The target is an archaeal transcriptional regulator of the Lrp/AsnC family.

Target sequence: MVIGFILISTAPAKEHDVFKSLMNVPEIVELHPLFGEYDLIAKIEARDFNTMGQIVVEKVRSIPGVIDTKTLTGIKFT

Starting nanobody sequence: QVQLVESGGGLVQAGGSLRLSCAASESISSFFSMGWFRQAPGPEREFVATITISYDYTYYRNSVKGRFTISRDNAKNTVYLQMNNMKPEDTAVYYCAANREGFSKRAEDYDYWGQGTQVTVSS

Structure prediction before any mutation:
Amino acid sequence: MVIGFILISTAPAKEHDVFKSLMNVPEIVELHPLFGEYDLIAKIEARDFNTMGQIVVEKVRSIPGVIDTKTLTGIKFT
Amino acid sequence: QVQLVESGGGLVQAGGSLRLSCAASESISSFFSMGWFRQAPGPEREFVATITISYDYTYYRNSVKGRFTISRDNAKNTVYLQMNNMKPEDTAVYYCAANREGFSKRAEDYDYWGQGTQVTVSS
């Protein structure tokens, strides 16, 4: 399992519709509204990084009202 | 100090229904989300359902979708879990939980917990 964080920008007045759609994405385990440059942050759990990329393209960027995403992959400090 | 108190648990036959209640000691509008978790014999609390209090958006564990309904009554500071068509695998201690900051499917992200109510489904 790998962890990623997705910063999401939404079209004006679409923040709630996008939030609701993101809740239904199985791989999204946390979701928080933000103030600032991005409107939402989602925590994603995926089998591997290739699957994570597919989830972002197919299940996040495809949502009506999503304008932009930035994906940050998690690391473990040792 | 926030208190969450579950009620409505008990024994039900397979196919039956129960309604759980979770009464909060403060206005539930102060929470972003509230939800239900359950613990069968074993170490981990399993996600069941959650509701965003202000938006009334709900999300369910796949195995309960279509059978369970989470709802809230802001005037009574109470969240409910209506459990229909119950199965023996639904047998668990059910916990109410609350989170002030966001939506989560993960137990570790919930800061406030009730004491639990036992639900037993007989075959």

All structures and outcomes here come from a model that predicts and scores the interface, and none has been confirmed by experiment.

The first mutant is Y57R+R106W, with residues numbered sequentially along each chain. In the starting nanobody, our initial reference, Y57 of CDR2 lies against target helix residues F19, K20 and M23, while R106 of CDR3 touches target V29 and forms a salt bridge with target E45. The mutant is predicted to bind far worse and is dropped. The model cannot place it reliably, so there are no new contacts to inspect. Losing the salt bridge is a plausible cost, but either substitution could be responsible.

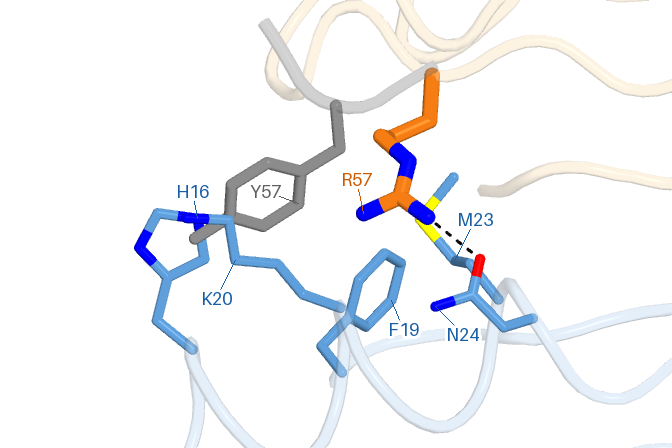
Y57R near target F19, K20 and M23, with the old side chain in gray, the new one in orange and target residues in blue. These views use one predicted model apiece and draw its polar contacts as dashes; the discussion ignores those that don't recur across predictions.

Next is T58G+G102I. T58 in CDR2 only grazes target M23, and G102 in CDR3 just brushes target L31 and H32. Predicted binding is about the same, and the reference stands. The isoleucine rests on target E30 and H32, and binder F32, T52 and Y55 pick up contacts too. More contact evidently need not improve the prediction.

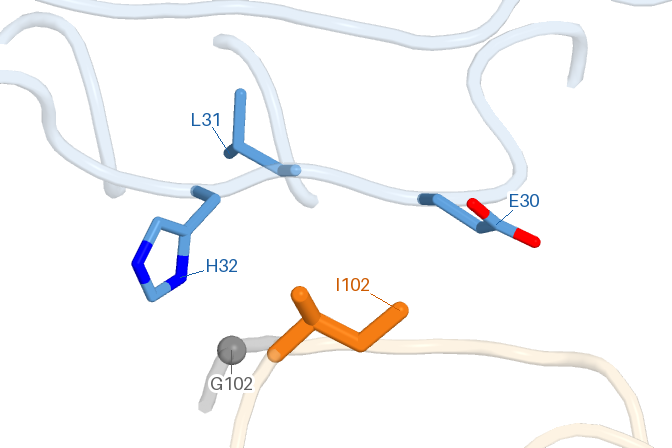
G102I beside target E30, L31 and H32.

G102N+K105S changes the same glycine along with a well-connected CDR3 lysine. K105 hydrogen-bonds to the backbone of target M23, V25 and I28, and its own backbone pairs with target V29. The result is a large predicted loss, with no dependable bound arrangement. Since binder position 102 has already accepted isoleucine, suspicion falls on K105S: serine is too short to reach the carbonyls that a lysine can. The asparagine may still contribute.

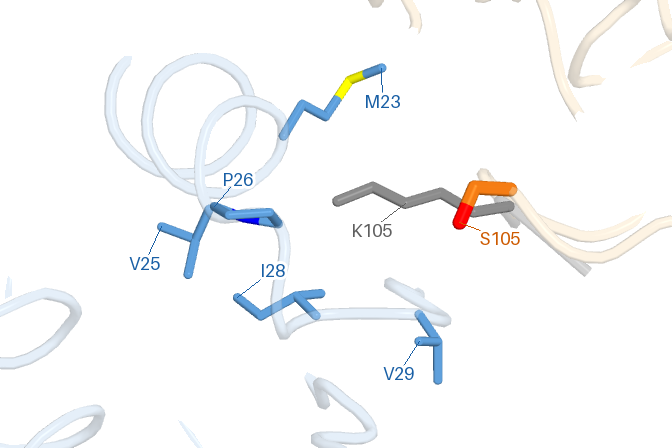
K105S with target M23, V25, P26, I28 and V29.

D109T replaces a CDR3 aspartate that sits against target E30, putting two negative charges close together. This mutant is predicted to bind better and becomes the reference. Threonine still touches the target glutamate, so the likely benefit is that it keeps the contact while removing the repulsion.

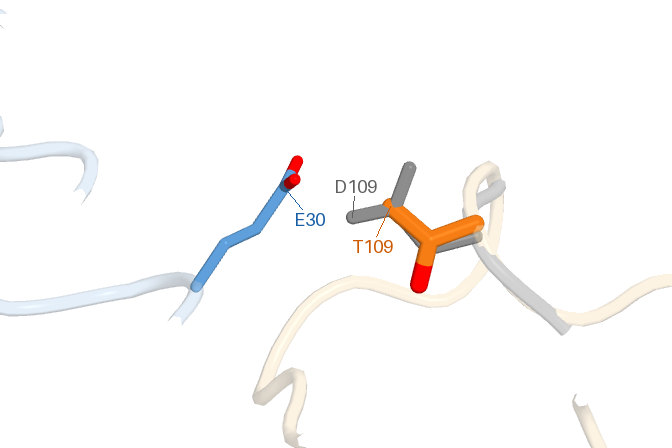
D109T next to target E30.

On that background, Y57D puts a short acid in place of the ring that covers target F19, K20 and M23. The modelled interaction is essentially unchanged, and the substitution is not kept. Aspartate gives up target F19, still touches K20 and M23, and adds a hydrogen bond to target H16. The polar contact may make up for the lost aromatic surface.

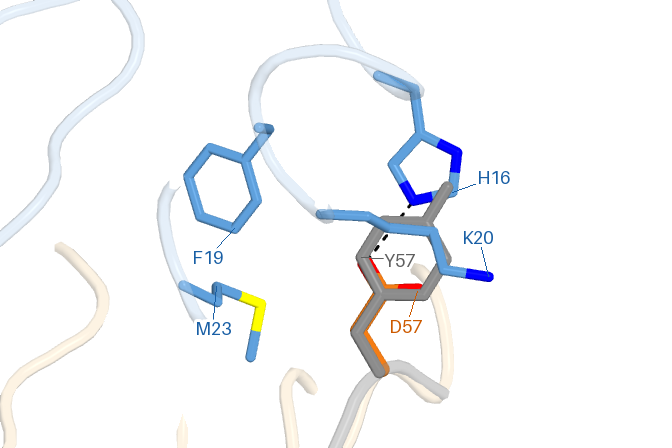
Y57D among target H16, F19, K20 and M23.

T52I makes a CDR2 threonine that touches target M23 larger and more hydrophobic. By the score it is level with the reference, which stays. Isoleucine reaches target F19 as well as M23, a reasonable chemical match that seems to add little.

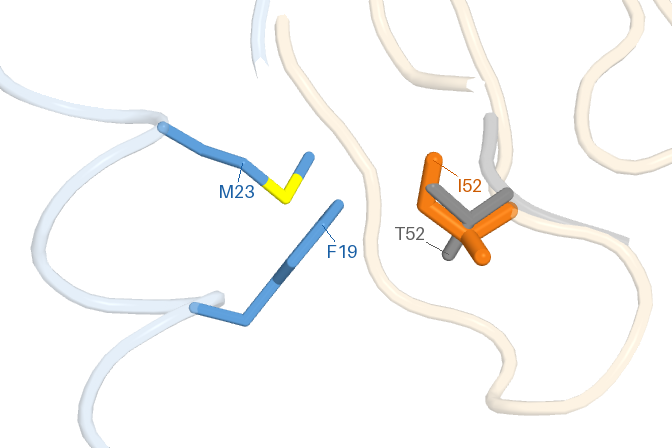
T52I facing target F19 and M23.

F32L+S104Y alters two loops. F32 in CDR1 nestles against target F19 and P33, and S104 in CDR3 hydrogen-bonds to the backbone of target V29. The mutant is a far poorer predicted binder, and the model finds no convincing way to dock it. Leucine may cover the hydrophobic patch less well, or tyrosine may be too bulky so near the target strand; this pair cannot separate the two.

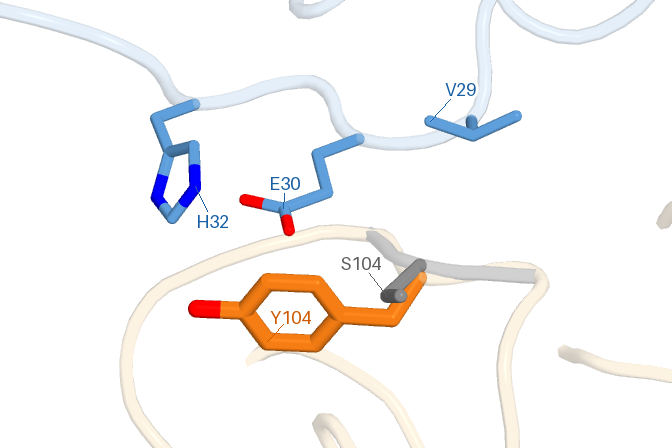
S104Y near target V29, E30 and H32.

F32Y+F103Q makes two phenylalanines more polar. Binder F32 contacts target F19 and P33, while F103 in CDR3 sits on target F19, M23 and L31 and shares a backbone hydrogen bond with that leucine. The modelled interaction gets weaker. Tyrosine keeps the old contacts, whereas glutamine keeps the backbone bond but stops packing against target L31. Binder T52 and Y57 also lose touch with target M23. A polar amide on this greasy patch is the likelier problem, though it is not tested alone.

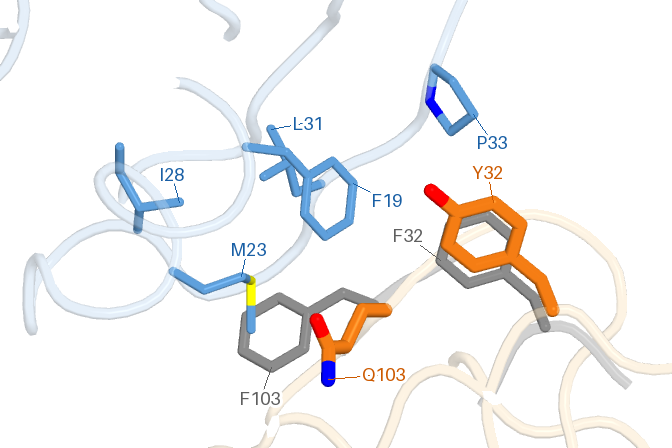
F32Y+F103Q with target F19, M23, L31 and P33.

Y57S trims the tyrosine lying over target F19, K20 and M23 down to a small hydroxyl. It is predicted to bind about as well as the reference and is not carried forward. Serine retains target K20 and M23, and elsewhere binder S104 loses its hydrogen bond to target V29. Neither the ring nor that bond appears essential.

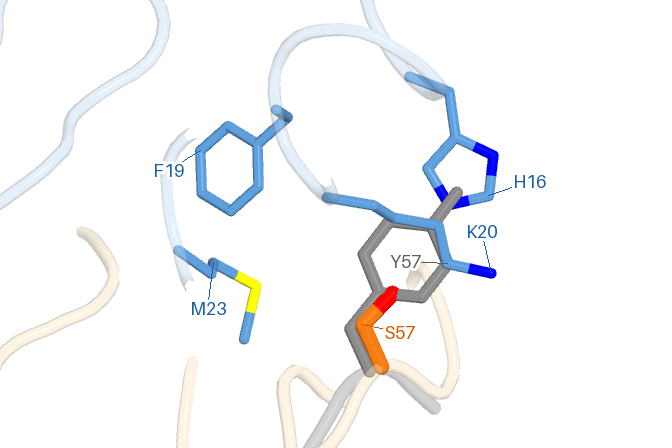
Y57S beside target H16, F19, K20 and M23.

In T52V+T109Y, two threonines change, the first touching target M23 and the second target E30. The pair is inferior by the score. Yet valine adds contact with target F19, and tyrosine keeps target E30 while touching and hydrogen-bonding to target H32, so the contacts do not explain the loss. Because the similar T52I is neutral, the bulky tyrosine is the more likely cause.

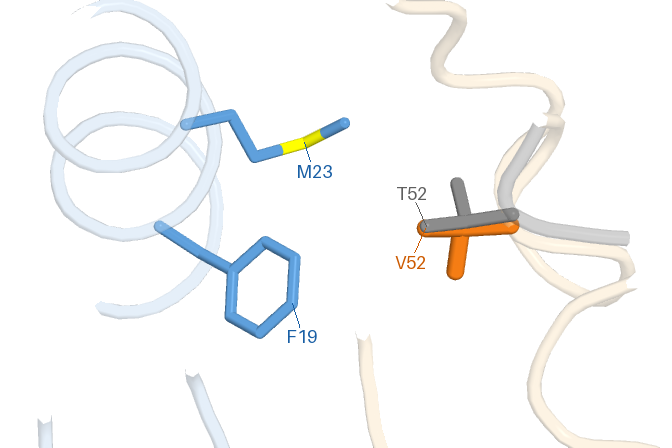
T52V against target F19 and M23.

N99L+E101D falls within CDR3, where N99 has no consistent target contact and E101 hydrogen-bonds through its backbone to target H32. This brings a predicted gain, and both substitutions join D109T in the reference. Aspartate keeps the backbone bond and adds a side-chain bond to target H32, which the leucine only skims. Binder T109 gains a hydrogen bond to target E30, while binder Y57 loses target F19. The shorter acid may fit better, or leucine may help shape the loop.

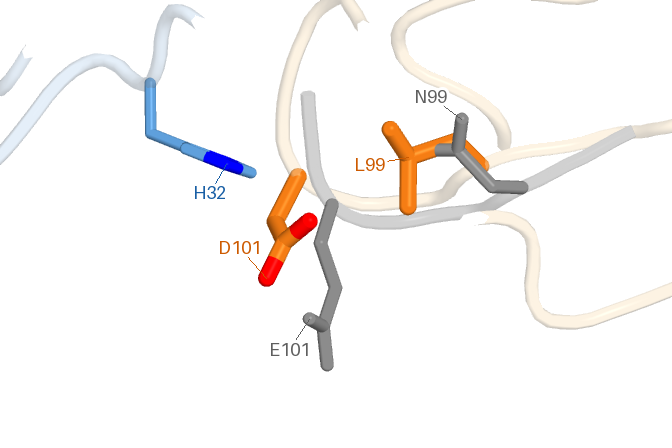
N99L+E101D around target H32.

Y59K swaps a CDR2 tyrosine resting on target M23 and N24 for a lysine. The modelled interaction gets much weaker. The new lysine touches target M23 and bonds to its backbone, but binder K105 loses its bonds to the backbone of target M23, V25 and I28. A second positive charge probably competes for the same carbonyls and displaces the better-placed lysine.

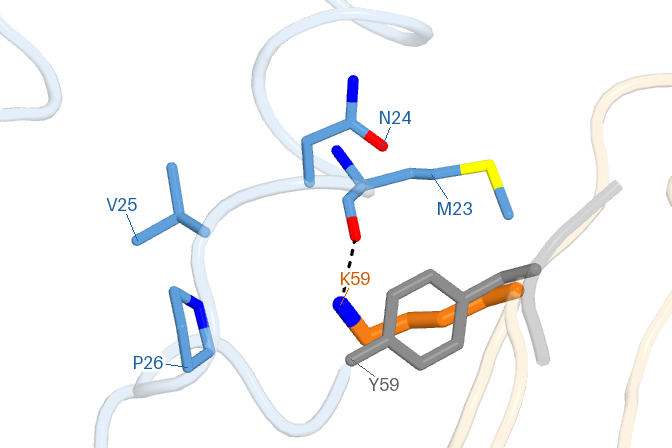
Y59K near target M23, N24, V25 and P26.

S104N modestly enlarges the serine that bonds to the backbone of target V29. It is predicted to bind far worse. Asparagine instead touches and hydrogen-bonds to target E30, binder T109 loses its hold on that glutamate, and binder D101 loses its backbone bond to target H32. The amide seems to win its contact by unsettling the surrounding loop.

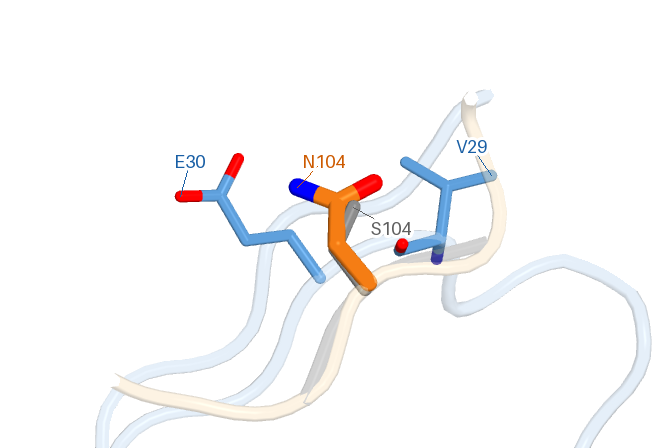
S104N with target V29 and E30.

D101E restores the original glutamate where aspartate bonds to target H32 through both backbone and side chain. Predicted binding hardly moves, and the reference keeps D101. Glutamate makes only glancing contact with the histidine, so those bonds appear dispensable. Since this mutant still carries L99, the earlier gain probably owes more to N99L, although its scant target contact does not show why.

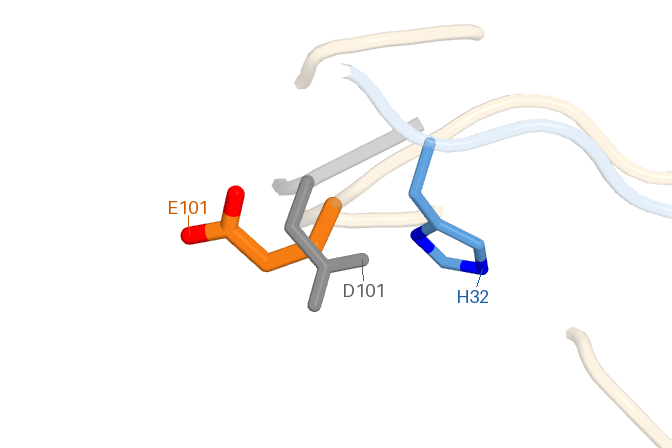
D101E next to target H32.

S104R brings a long, positive side chain to the serine position facing the backbone of target V29. The mutant is a poorer predicted binder. Arginine lies against target E30 without forming a salt bridge, and binder D101 and T109 lose the same contacts as with asparagine. The position seems to suit a small residue, though size cannot be everything, since arginine costs less than asparagine.

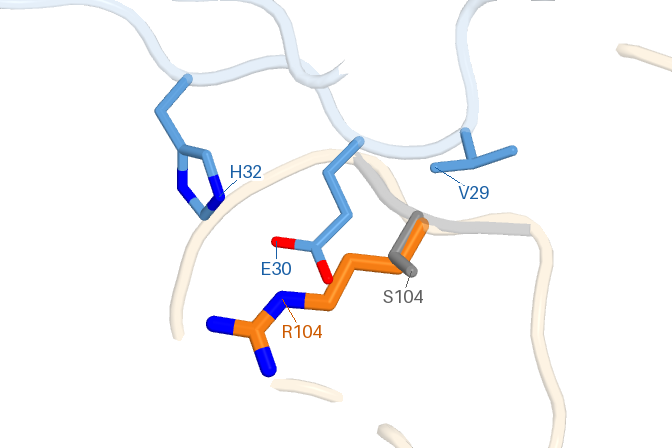
S104R beside target V29, E30 and H32.

T52V+F103L places aliphatic side chains where threonine touches target M23 and phenylalanine covers target F19, M23 and L31. There is no clear predicted gain or loss, so the reference holds. Leucine preserves the backbone bond to target L31 but packs only against M23, while valine reaches both target F19 and M23. Set beside the glutamine mutant, this suggests that hydrophobicity matters more than a ring at binder position 103, though valine may be compensating.

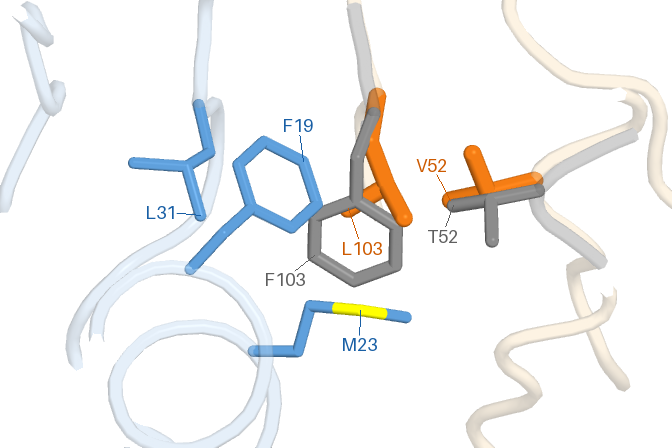
T52V+F103L with target F19, M23 and L31.

T52I now returns on the reference carrying L99 and D101, again replacing the threonine next to target M23. The two designs are comparable by the score, and threonine stays. As before, isoleucine extends to target F19 without apparent benefit.

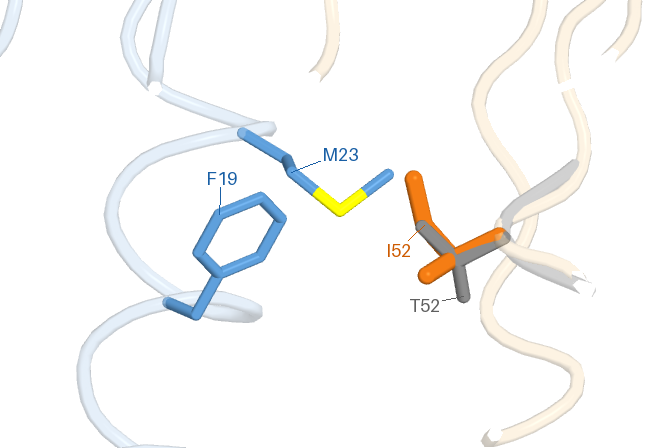
T52I alongside target F19 and M23.

Y57D+F103W changes the tyrosine now touching target K20 and M23, and the phenylalanine on target F19, M23 and L31. The mutant is a better predicted binder and becomes the reference. Tryptophan keeps those hydrophobic partners and the backbone bond, while aspartate hydrogen-bonds to target H16 and forms a salt bridge with target K20. Binder T52 gains target F19, although binder Y59 loses target N24 and binder K105 its bond to target M23. Y57D alone was neutral earlier, which hints that the larger ring fills the patch better. The salt bridge was absent then, however, so either or both may contribute.

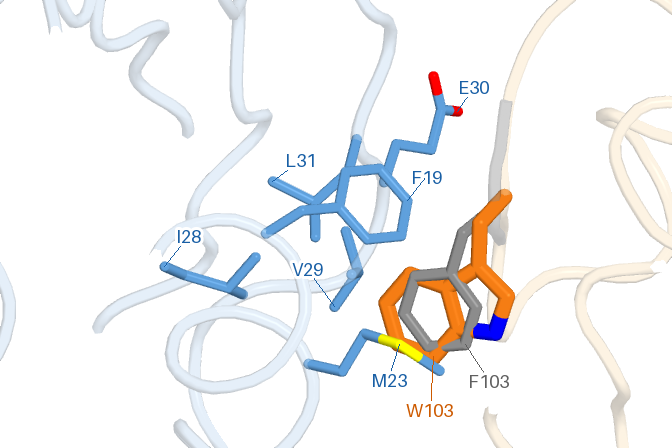
F103W among target F19, M23, I28 and L31.

The best design overall is therefore Y57D+N99L+E101D+F103W+D109T. It is predicted to bind far better than the starting nanobody, and its interface is modelled with confidence.

Final nanobody sequence: QVQLVESGGGLVQAGGSLRLSCAASESISSFFSMGWFRQAPGPEREFVATITISYDDTYYRNSVKGRFTISRDNAKNTVYLQMNNMKPEDTAVYYCAALRDGWSKRAETYDYWGQGTQVTVSS

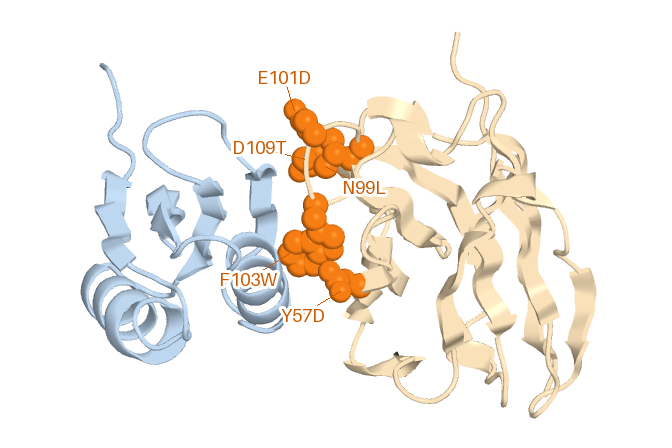
The whole final complex, with the target in pale blue, the nanobody in pale orange and side chains that differ from the start as orange spheres.

Against this target, the predictions favor a CDR3 that pairs its backbone with the strand at target V29 and L31 while covering the hydrophobic patch of target F19, M23 and L31. Binder position 103 calls for a hydrophobic side chain, tryptophan in the best design, and binder F32 extends the cover to target P33. Binder K105 appears to anchor the loop to backbone carbonyls around target V25 to I28, and binder R106 pairs with target E45. F32, K105 and R106 look worth keeping, though each is changed only alongside another substitution.

Around that core, the predictions favor a small serine at binder position 104, a compact neutral residue such as threonine at 109, tyrosine at 59 and probably leucine at 99. Binder positions 52, 57 and 101 are more forgiving, with aspartate at 57 complementing target H16 and K20. The things to avoid are an acid at binder position 109 facing target E30, a positive charge at 59 that competes with binder K105, larger side chains at 104 and, less certainly, a polar residue at 103 or a bulky one at 109. A new contact is unlikely to improve predicted binding if it dislodges its neighbors.